# Substitutions in a minibinder against a DUF2750 domain-containing protein

The target, a DUF2750 domain-containing protein from Ignavibacteriota: MTSADISHLVREQITLITAEDRALALMDYLVEPELHIRTWNYGPEEFQCWVVARADMGQWILIYAEEGFSDSWGIVCETDSDLGMDSQWFTTLDDAFVAAFWTGPLPPGYEVN

The starting 68-residue minibinder: GKYVSPKEAEKQAKRQKKEARKKAIELGLDEMEFIMELILSDGSILPFRMRITRQPEAIFRFRVISEL

Backbone model:
């Protein structure tokens, strides 16, 4: 996959967000996708982690990782070089954004991870 | 060695994280420590001290503090 492929995925995910205020907020956090390779803490596996969003301040970032876990949208610590039990994984970018950065009302039916 | 696959670790962690979250909510805590245990491929147990933190109000974040 390329950065352009990931940008396309992100745009598709944003179209799924029905709350306009949340979609606009997410857009303020987006960055040009940047590939970081992270190692699995408990084995030899490596993950291609595409950074897609970050805040100006704070340690948590949103990533896309196509393989390795059941879900592909993740929250990880920016300063870690590996993946372990700190990571949290979500089916959609919106769910990850809600968990990481959103401070407004939770979406209807949102289940806390 | 110290091996567990990402998918197996995710499966094991999911249940324990859910339990920790329930307990933090029941106790009304914004922050709590708990022990997570991973069963490795050789059957041994790897315990971790974890921290769960409420951010925003209904959302929880997990951090490994240390291996035990």
């Amino acid at each position: 996959m390329t950065s352009a492929d990931i940008s396309h995925l992100v745009r598709e995910q944003i179209t799924l967000i029905t709350a306009e205020d949340r979609a606009l907020a997410l857009m303020d956090y987006l960055v040009e996708p940047e590939l970081h390779i992270r190692t699995w803490n408990y084995g030899p596996e490596e993950f291609q982690c595409w950074v897609v969003a970050r805040a100006d301040m704070g340690q948590w970032i949103l990533i896309y990782a196509e393989e390795g876990f059941s879900d592909s949208w993740g929250i990880v610590c920016e300063t870690d070089s590996d993946l372990g039990m700190d990571s949290q994984w979500f089916t959609t970018l919106d769910d990850a954004f809600v968990a990481a950065f959103w401070t407004g009302p939770l979406p209807p039916g949102y289940e806390v991870n | 060695g110290k091996y567990v696959s990402p998918k197996e670790a995710e499966k094991q962690a999911k249940r324990q994280k859910k339990e920790a979250r329930k307990k933090a909510i029941e106790l009304g805590l914004d922050e709590m420590e708990f022990i997570m245990e991973l069963i490795l491929s050789d059957g041994s147990i790897l315990p971790f001290r974890m921290r769960i933190t409420r951010q925003p109000e209904a959302i929880f974040r997990f951090r490994v503090i240390s291996e035990l």

The site comprised an aromatic patch (target Trp40, Tyr42, Phe47 and Phe69), a central stretch from Met85 to Gln88, and a largely nonpolar region around Trp60, Ile75 and Ala99, near acidic Asp80 and Asp86. The binder's N-terminal loop and helix covered the aromatic patch. All three of its strands met target Met85, and the third also reached target Trp60.

All structures were computed, and every effect on binding is a prediction drawn from them, not a measurement. Each variant was compared with its parent, the best design at that point.

1. Carrying K17R, the binder formed a predicted interaction with the target that matched that of the parent. Lys17, in the binder's helix, had hydrogen-bonded to the backbone of target Met85 and Ser87. Arginine instead lay against target Gln88 and bonded to Asn113. Binder Lys14 gained a salt bridge to target Asp71, while binder Glu10 lost its hydrogen bonds to target Ser70. These polar exchanges apparently balanced, and the parent was kept.

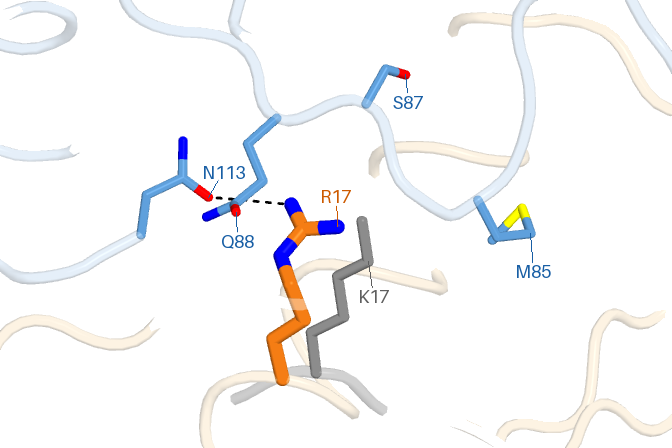
K17R near target Met85, Ser87, Gln88 and Asn113, with the old side chain gray, the new one orange and target residues blue. Each close-up shows one of several predicted models, with close polar atoms joined by dashes; the text goes by what most predictions agree on, which may be fewer bonds.

2. Against the parent, the F48L variant won on predicted affinity. Phe48, on the binder's second strand, had rested on target Tyr42, whereas leucine packed against target Met85. The smaller aliphatic side chain may have fitted better among binder Met36, Leu38 and Met50, which already met that methionine. F48L was carried forward.

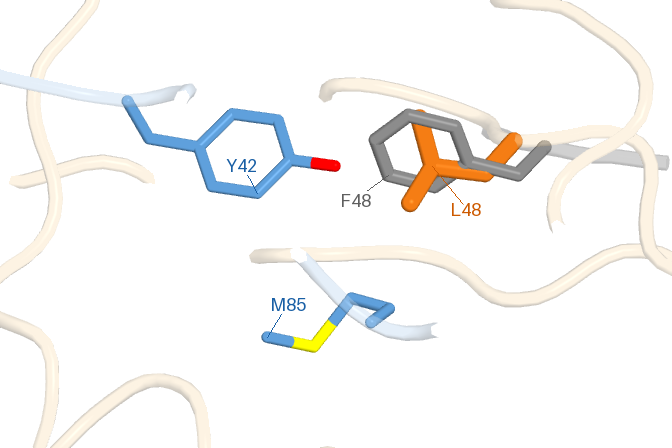
F48L with target Tyr42 and Met85.

3. When L38I was modeled, the stability of the complex was essentially unaffected. Leu38, on the binder's first strand, had touched both Tyr42 and Met85 of the target, and isoleucine retained only Met85. The lost tyrosine contact appeared dispensable, perhaps because binder Val4 and Leu46 still covered that ring. Leu38 was retained.

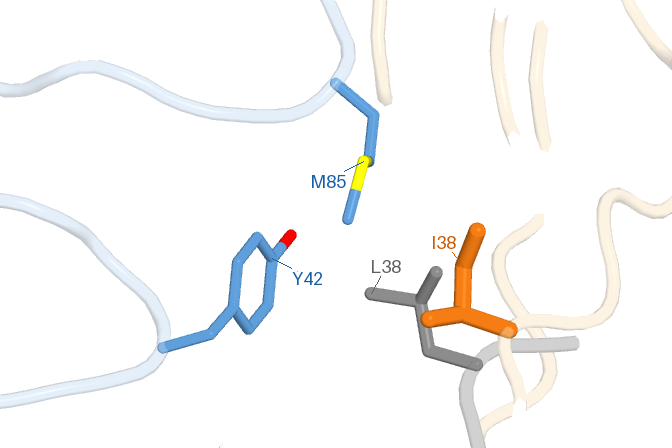
L38I with target Tyr42 and Met85.

4. Where Q16N and P56K were made together, the binder's predicted affinity climbed. Neither glutamine nor asparagine at helix position 16 held a lasting contact with the target. Pro56, on the binder's second strand, had also lacked one, but lysine grazed target Trp102, Thr103 and Gly104, and binder Arg61 gained packing against target Ile75. Removing proline may have let the strand settle differently, although neither substitution was tested alone. Both were carried forward.

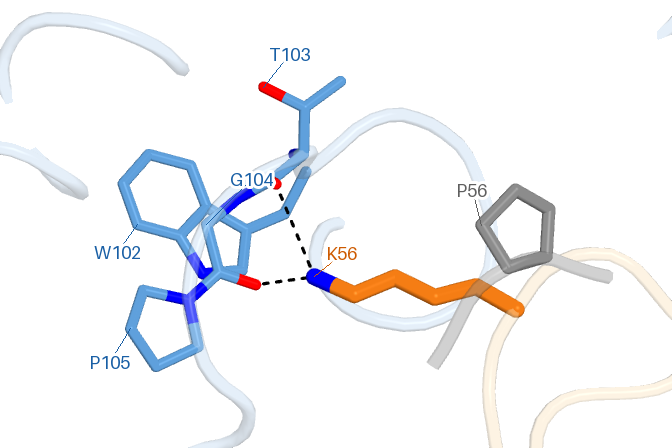
P56K beside target Trp102, Thr103, Gly104 and Pro105.

5. The combination of A9D and K56R was predicted to be binding-neutral. Ala9, in the binder's helix, had packed against target Trp40 and Met85, which aspartate scarcely reached. Arg56 engaged more than lysine had, bonding to the backbone of target Trp102 and Gly104 and lying against Thr103 and Leu106. Binder Tyr3 lost its packing along target Gly43 to Glu45. Gains at one end of the site may have offset losses at the other, and neither substitution was kept.

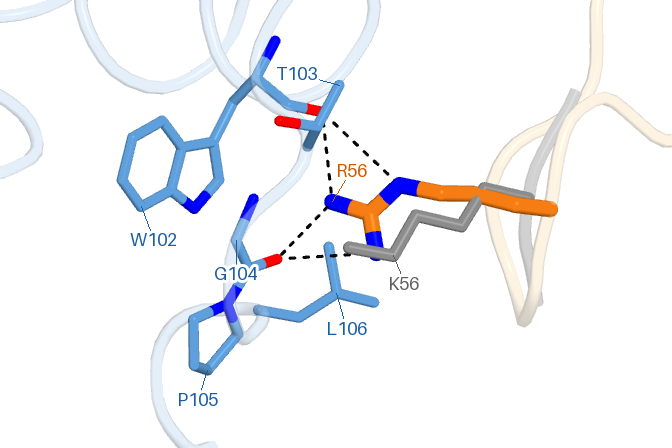
K56R with the target segment from Trp102 to Leu106.

6. Carrying K17R, now in the updated background, the binder again matched its parent in predicted binding strength. Arginine once more traded the bonds to the target backbone at Met85 and Ser87 for packing against Gln88 and a hydrogen bond to Asn113. The repeat suggested that either long, basic side chain suited this polar edge. Lys17 stayed.

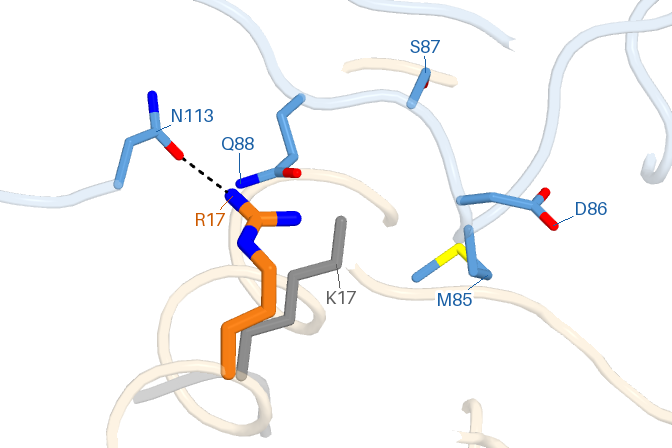
K17R with target Met85 to Gln88 and Asn113.

7. Against the parent, the V64Y variant tied on computed affinity. Val64, on the binder's third strand, had contacted target Met85 and Asp86. Tyrosine lost the methionine but kept both the packing against Asp86 and the hydrogen bond to it from the binder's backbone. Binder Met50 and Phe62 also gained contact with that aspartate, possibly compensating. The parent was unchanged.

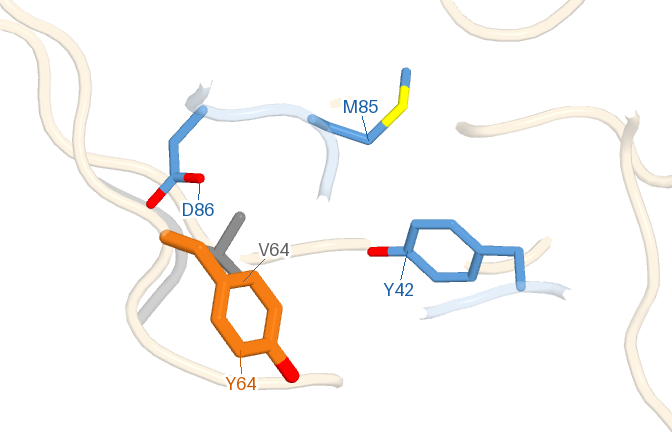
V64Y with target Tyr42, Met85 and Asp86.

8. When F60S and F62T were modeled together, the complex was destabilized. On the binder's third strand, the backbone of Phe60 had bonded to target Gln88, and Phe62 had packed against the same residue. Ser60 only brushed Gln88, Thr62 made marginal contact with target Asp86, and binder Met50 lost target Met85. Small polar side chains probably supported this strand less well than aromatic rings, but the two effects could not be separated. Both phenylalanines were retained.

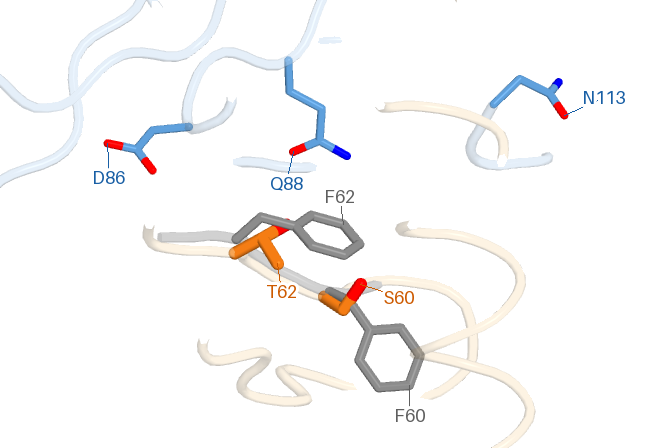
F60S and F62T with target Asp86, Gln88 and Asn113.

9. R61M was a predicted gain for binding. Arg61, on the binder's third strand, had packed against target Trp60 and Ile75 while hydrogen-bonding to Gln88 and the backbone of Ala99. Methionine gave up those bonds, kept the packing and added target Ala100. This mostly nonpolar surface probably favored an uncharged chain, since hydrogen bonds may not repay the cost of stripping water from arginine. R61M was carried forward.

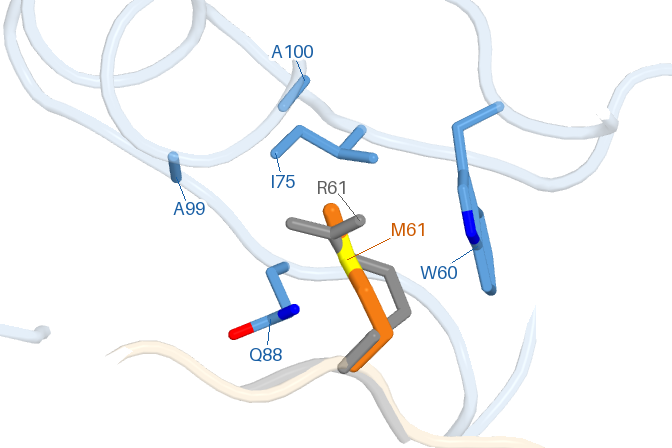
R61M among target Trp60, Ile75, Gln88, Ala99 and Ala100.

10. Where P6M was made, predicted affinity slipped. Pro6, early in the binder's helix, had sat against target Trp40, Glu45, Phe47 and Phe69. Methionine kept the aromatic contacts and reached target Gly68 and Leu83, but a hydrogen bond from its backbone replaced the packing against Glu45. Binder Tyr3 also lost its hold on that glutamate. The rigid proline ring may have positioned this region better than a flexible chain could, and it was kept.

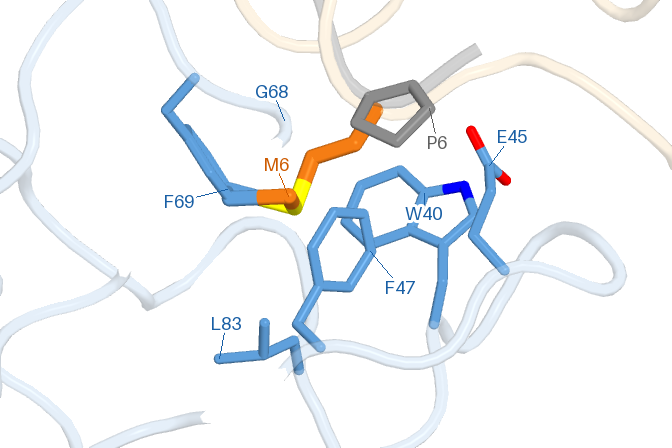
P6M with target Trp40, Glu45, Phe47, Gly68, Phe69 and Leu83.

11. Carrying I59A, the binder was expected to engage the target about as strongly as the parent. Ile59, on the binder's third strand, had contacted target Ala99, Leu106 and Tyr110, whereas alanine only skimmed Val98 to Ala100. Neighboring binder Ala58 took up contact with target Tyr110, which may explain why the truncation was tolerated. Ile59 remained.

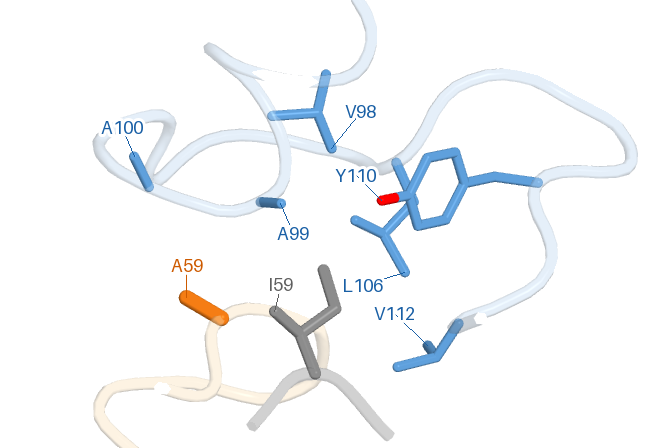
I59A with target Val98 to Ala100, Leu106, Tyr110 and Val112.

12. Against the parent, the variant with L48K and K56L lost heavily on predicted affinity. On the parent's second strand, Leu48 had packed against target Met85, and Lys56 had by this stage formed a hydrogen bond to the backbone of target Trp102. The variant could not be placed reliably on the target, so its contacts were unknown. A charge in the nonpolar cluster around target Met85 was a plausible cause, though losing the polar tip of binder Lys56 may have contributed. Both substitutions were discarded.

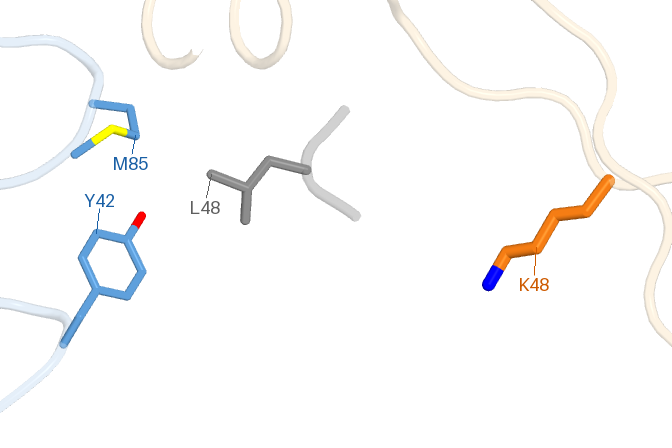
L48K laid onto the parent's pose, with target Tyr42 and Met85.

13. When K2Y and A9W were modeled together, the complex was about as stable as before. In the binder's N-terminal loop, Tyr2, like Lys2, made only glancing contact around target Tyr42 and Gly43. Trp9 kept alanine's contacts with target Trp40 and Met85 and added Tyr42, Phe69, Gly84 and Trp89. The contacts did not explain why this broader footprint brought no net benefit. Neither substitution was adopted.

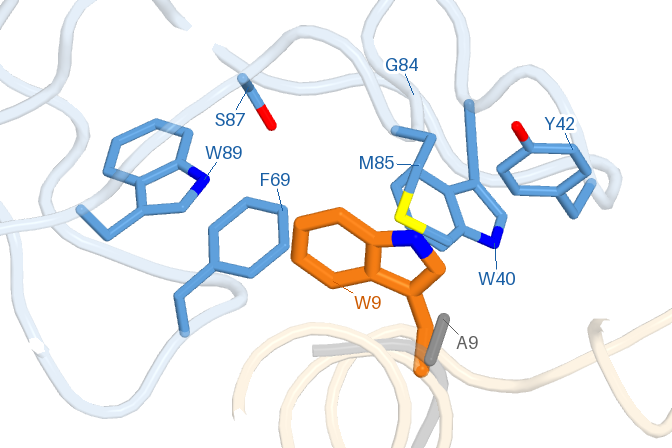
A9W among target Trp40, Tyr42, Phe69, Gly84, Met85 and Trp89.

14. Where A9V was made, the binder's computed affinity fell. Valine preserved the packing against target Trp40 and Met85 and added Tyr42. However, binder Pro6 lost target Glu45, and binder Phe62 exchanged its packing against target Gln88 for a backbone hydrogen bond. Size alone was an unlikely cause, because tryptophan had been tolerated alongside K2Y. Branching close to the backbone may instead have shifted the helix. Ala9 was retained.

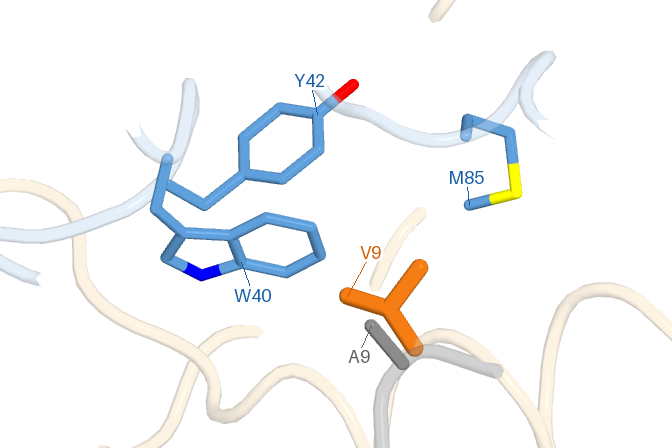
A9V with target Trp40, Tyr42 and Met85.

15. The combination of K7H and M50E was a large predicted loss for binding. Lys7, in the binder's helix, had lain against target Gly68 and Phe69, and Met50, on its second strand, against target Met85. No dependable bound arrangement emerged for the variant. As in variant 12, a charge had been introduced at a position facing target Met85, suggesting a shared cause, but a contribution from histidine could not be excluded. The parent was kept.

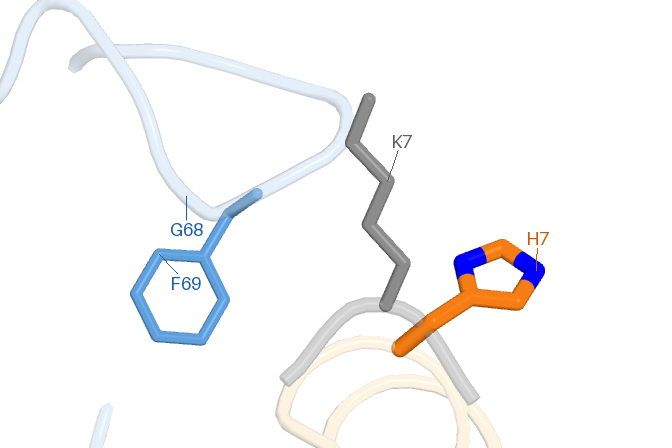
K7H with target Gly68 and Phe69.

16. Carrying P6I, the binder formed a weaker predicted interaction than the parent did. Isoleucine kept proline's contacts with target Trp40, Phe47 and Phe69 and added Gly68, but neither it nor binder Tyr3 packed against target Glu45. The resemblance to P6M suggested that proline's shape mattered more here than added hydrophobic surface. Pro6 was retained.

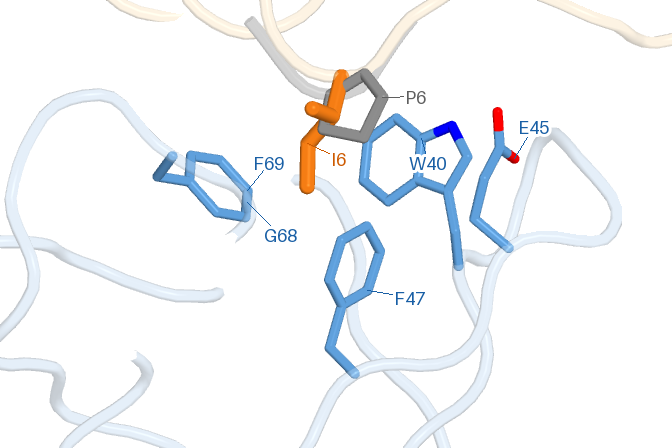
P6I with target Trp40, Glu45, Phe47, Gly68 and Phe69.

The best design was variant 9, which combined Q16N, F48L, P56K and R61M. It was predicted to bind far better than the starting design, and its interface was modeled with confidence.

Its sequence: GKYVSPKEAEKQAKRNKKEARKKAIELGLDEMEFIMELILSDGSILPLRMRITRQKEAIFMFRVISEL

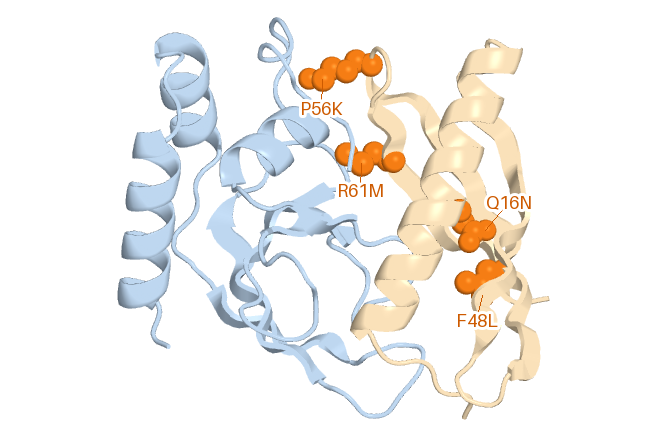
The final complex, with the target pale blue, the binder pale orange and side chains that differ from the start as orange spheres.

Overall, the predictions favored nonpolar side chains around target Met85, supplied by binder Met36, Leu38, Leu48 and Met50, with leucine preferred to phenylalanine at position 48. On the binder's third strand, they favored methionine over arginine at position 61, facing target Trp60, Ile75 and Ala100, and the flanking phenylalanines over a small polar pair. At the target's aromatic patch, binder Pro6 was preferred, and nothing tried improved on Ala9. The best design placed its basic residues against polar partners: binder Arg63 with target Asp80 and Asp86, binder Lys14 with target Asp71, and binder Lys17 and Lys56 with the target backbone. Binder positions 17, 38, 59 and 64 tolerated the substitutions tried.

The predictions argued against methionine or isoleucine at binder position 6 and valine at position 9. The largest predicted losses came with charges facing target Met85, which makes these worth avoiding, although that evidence came only from paired substitutions.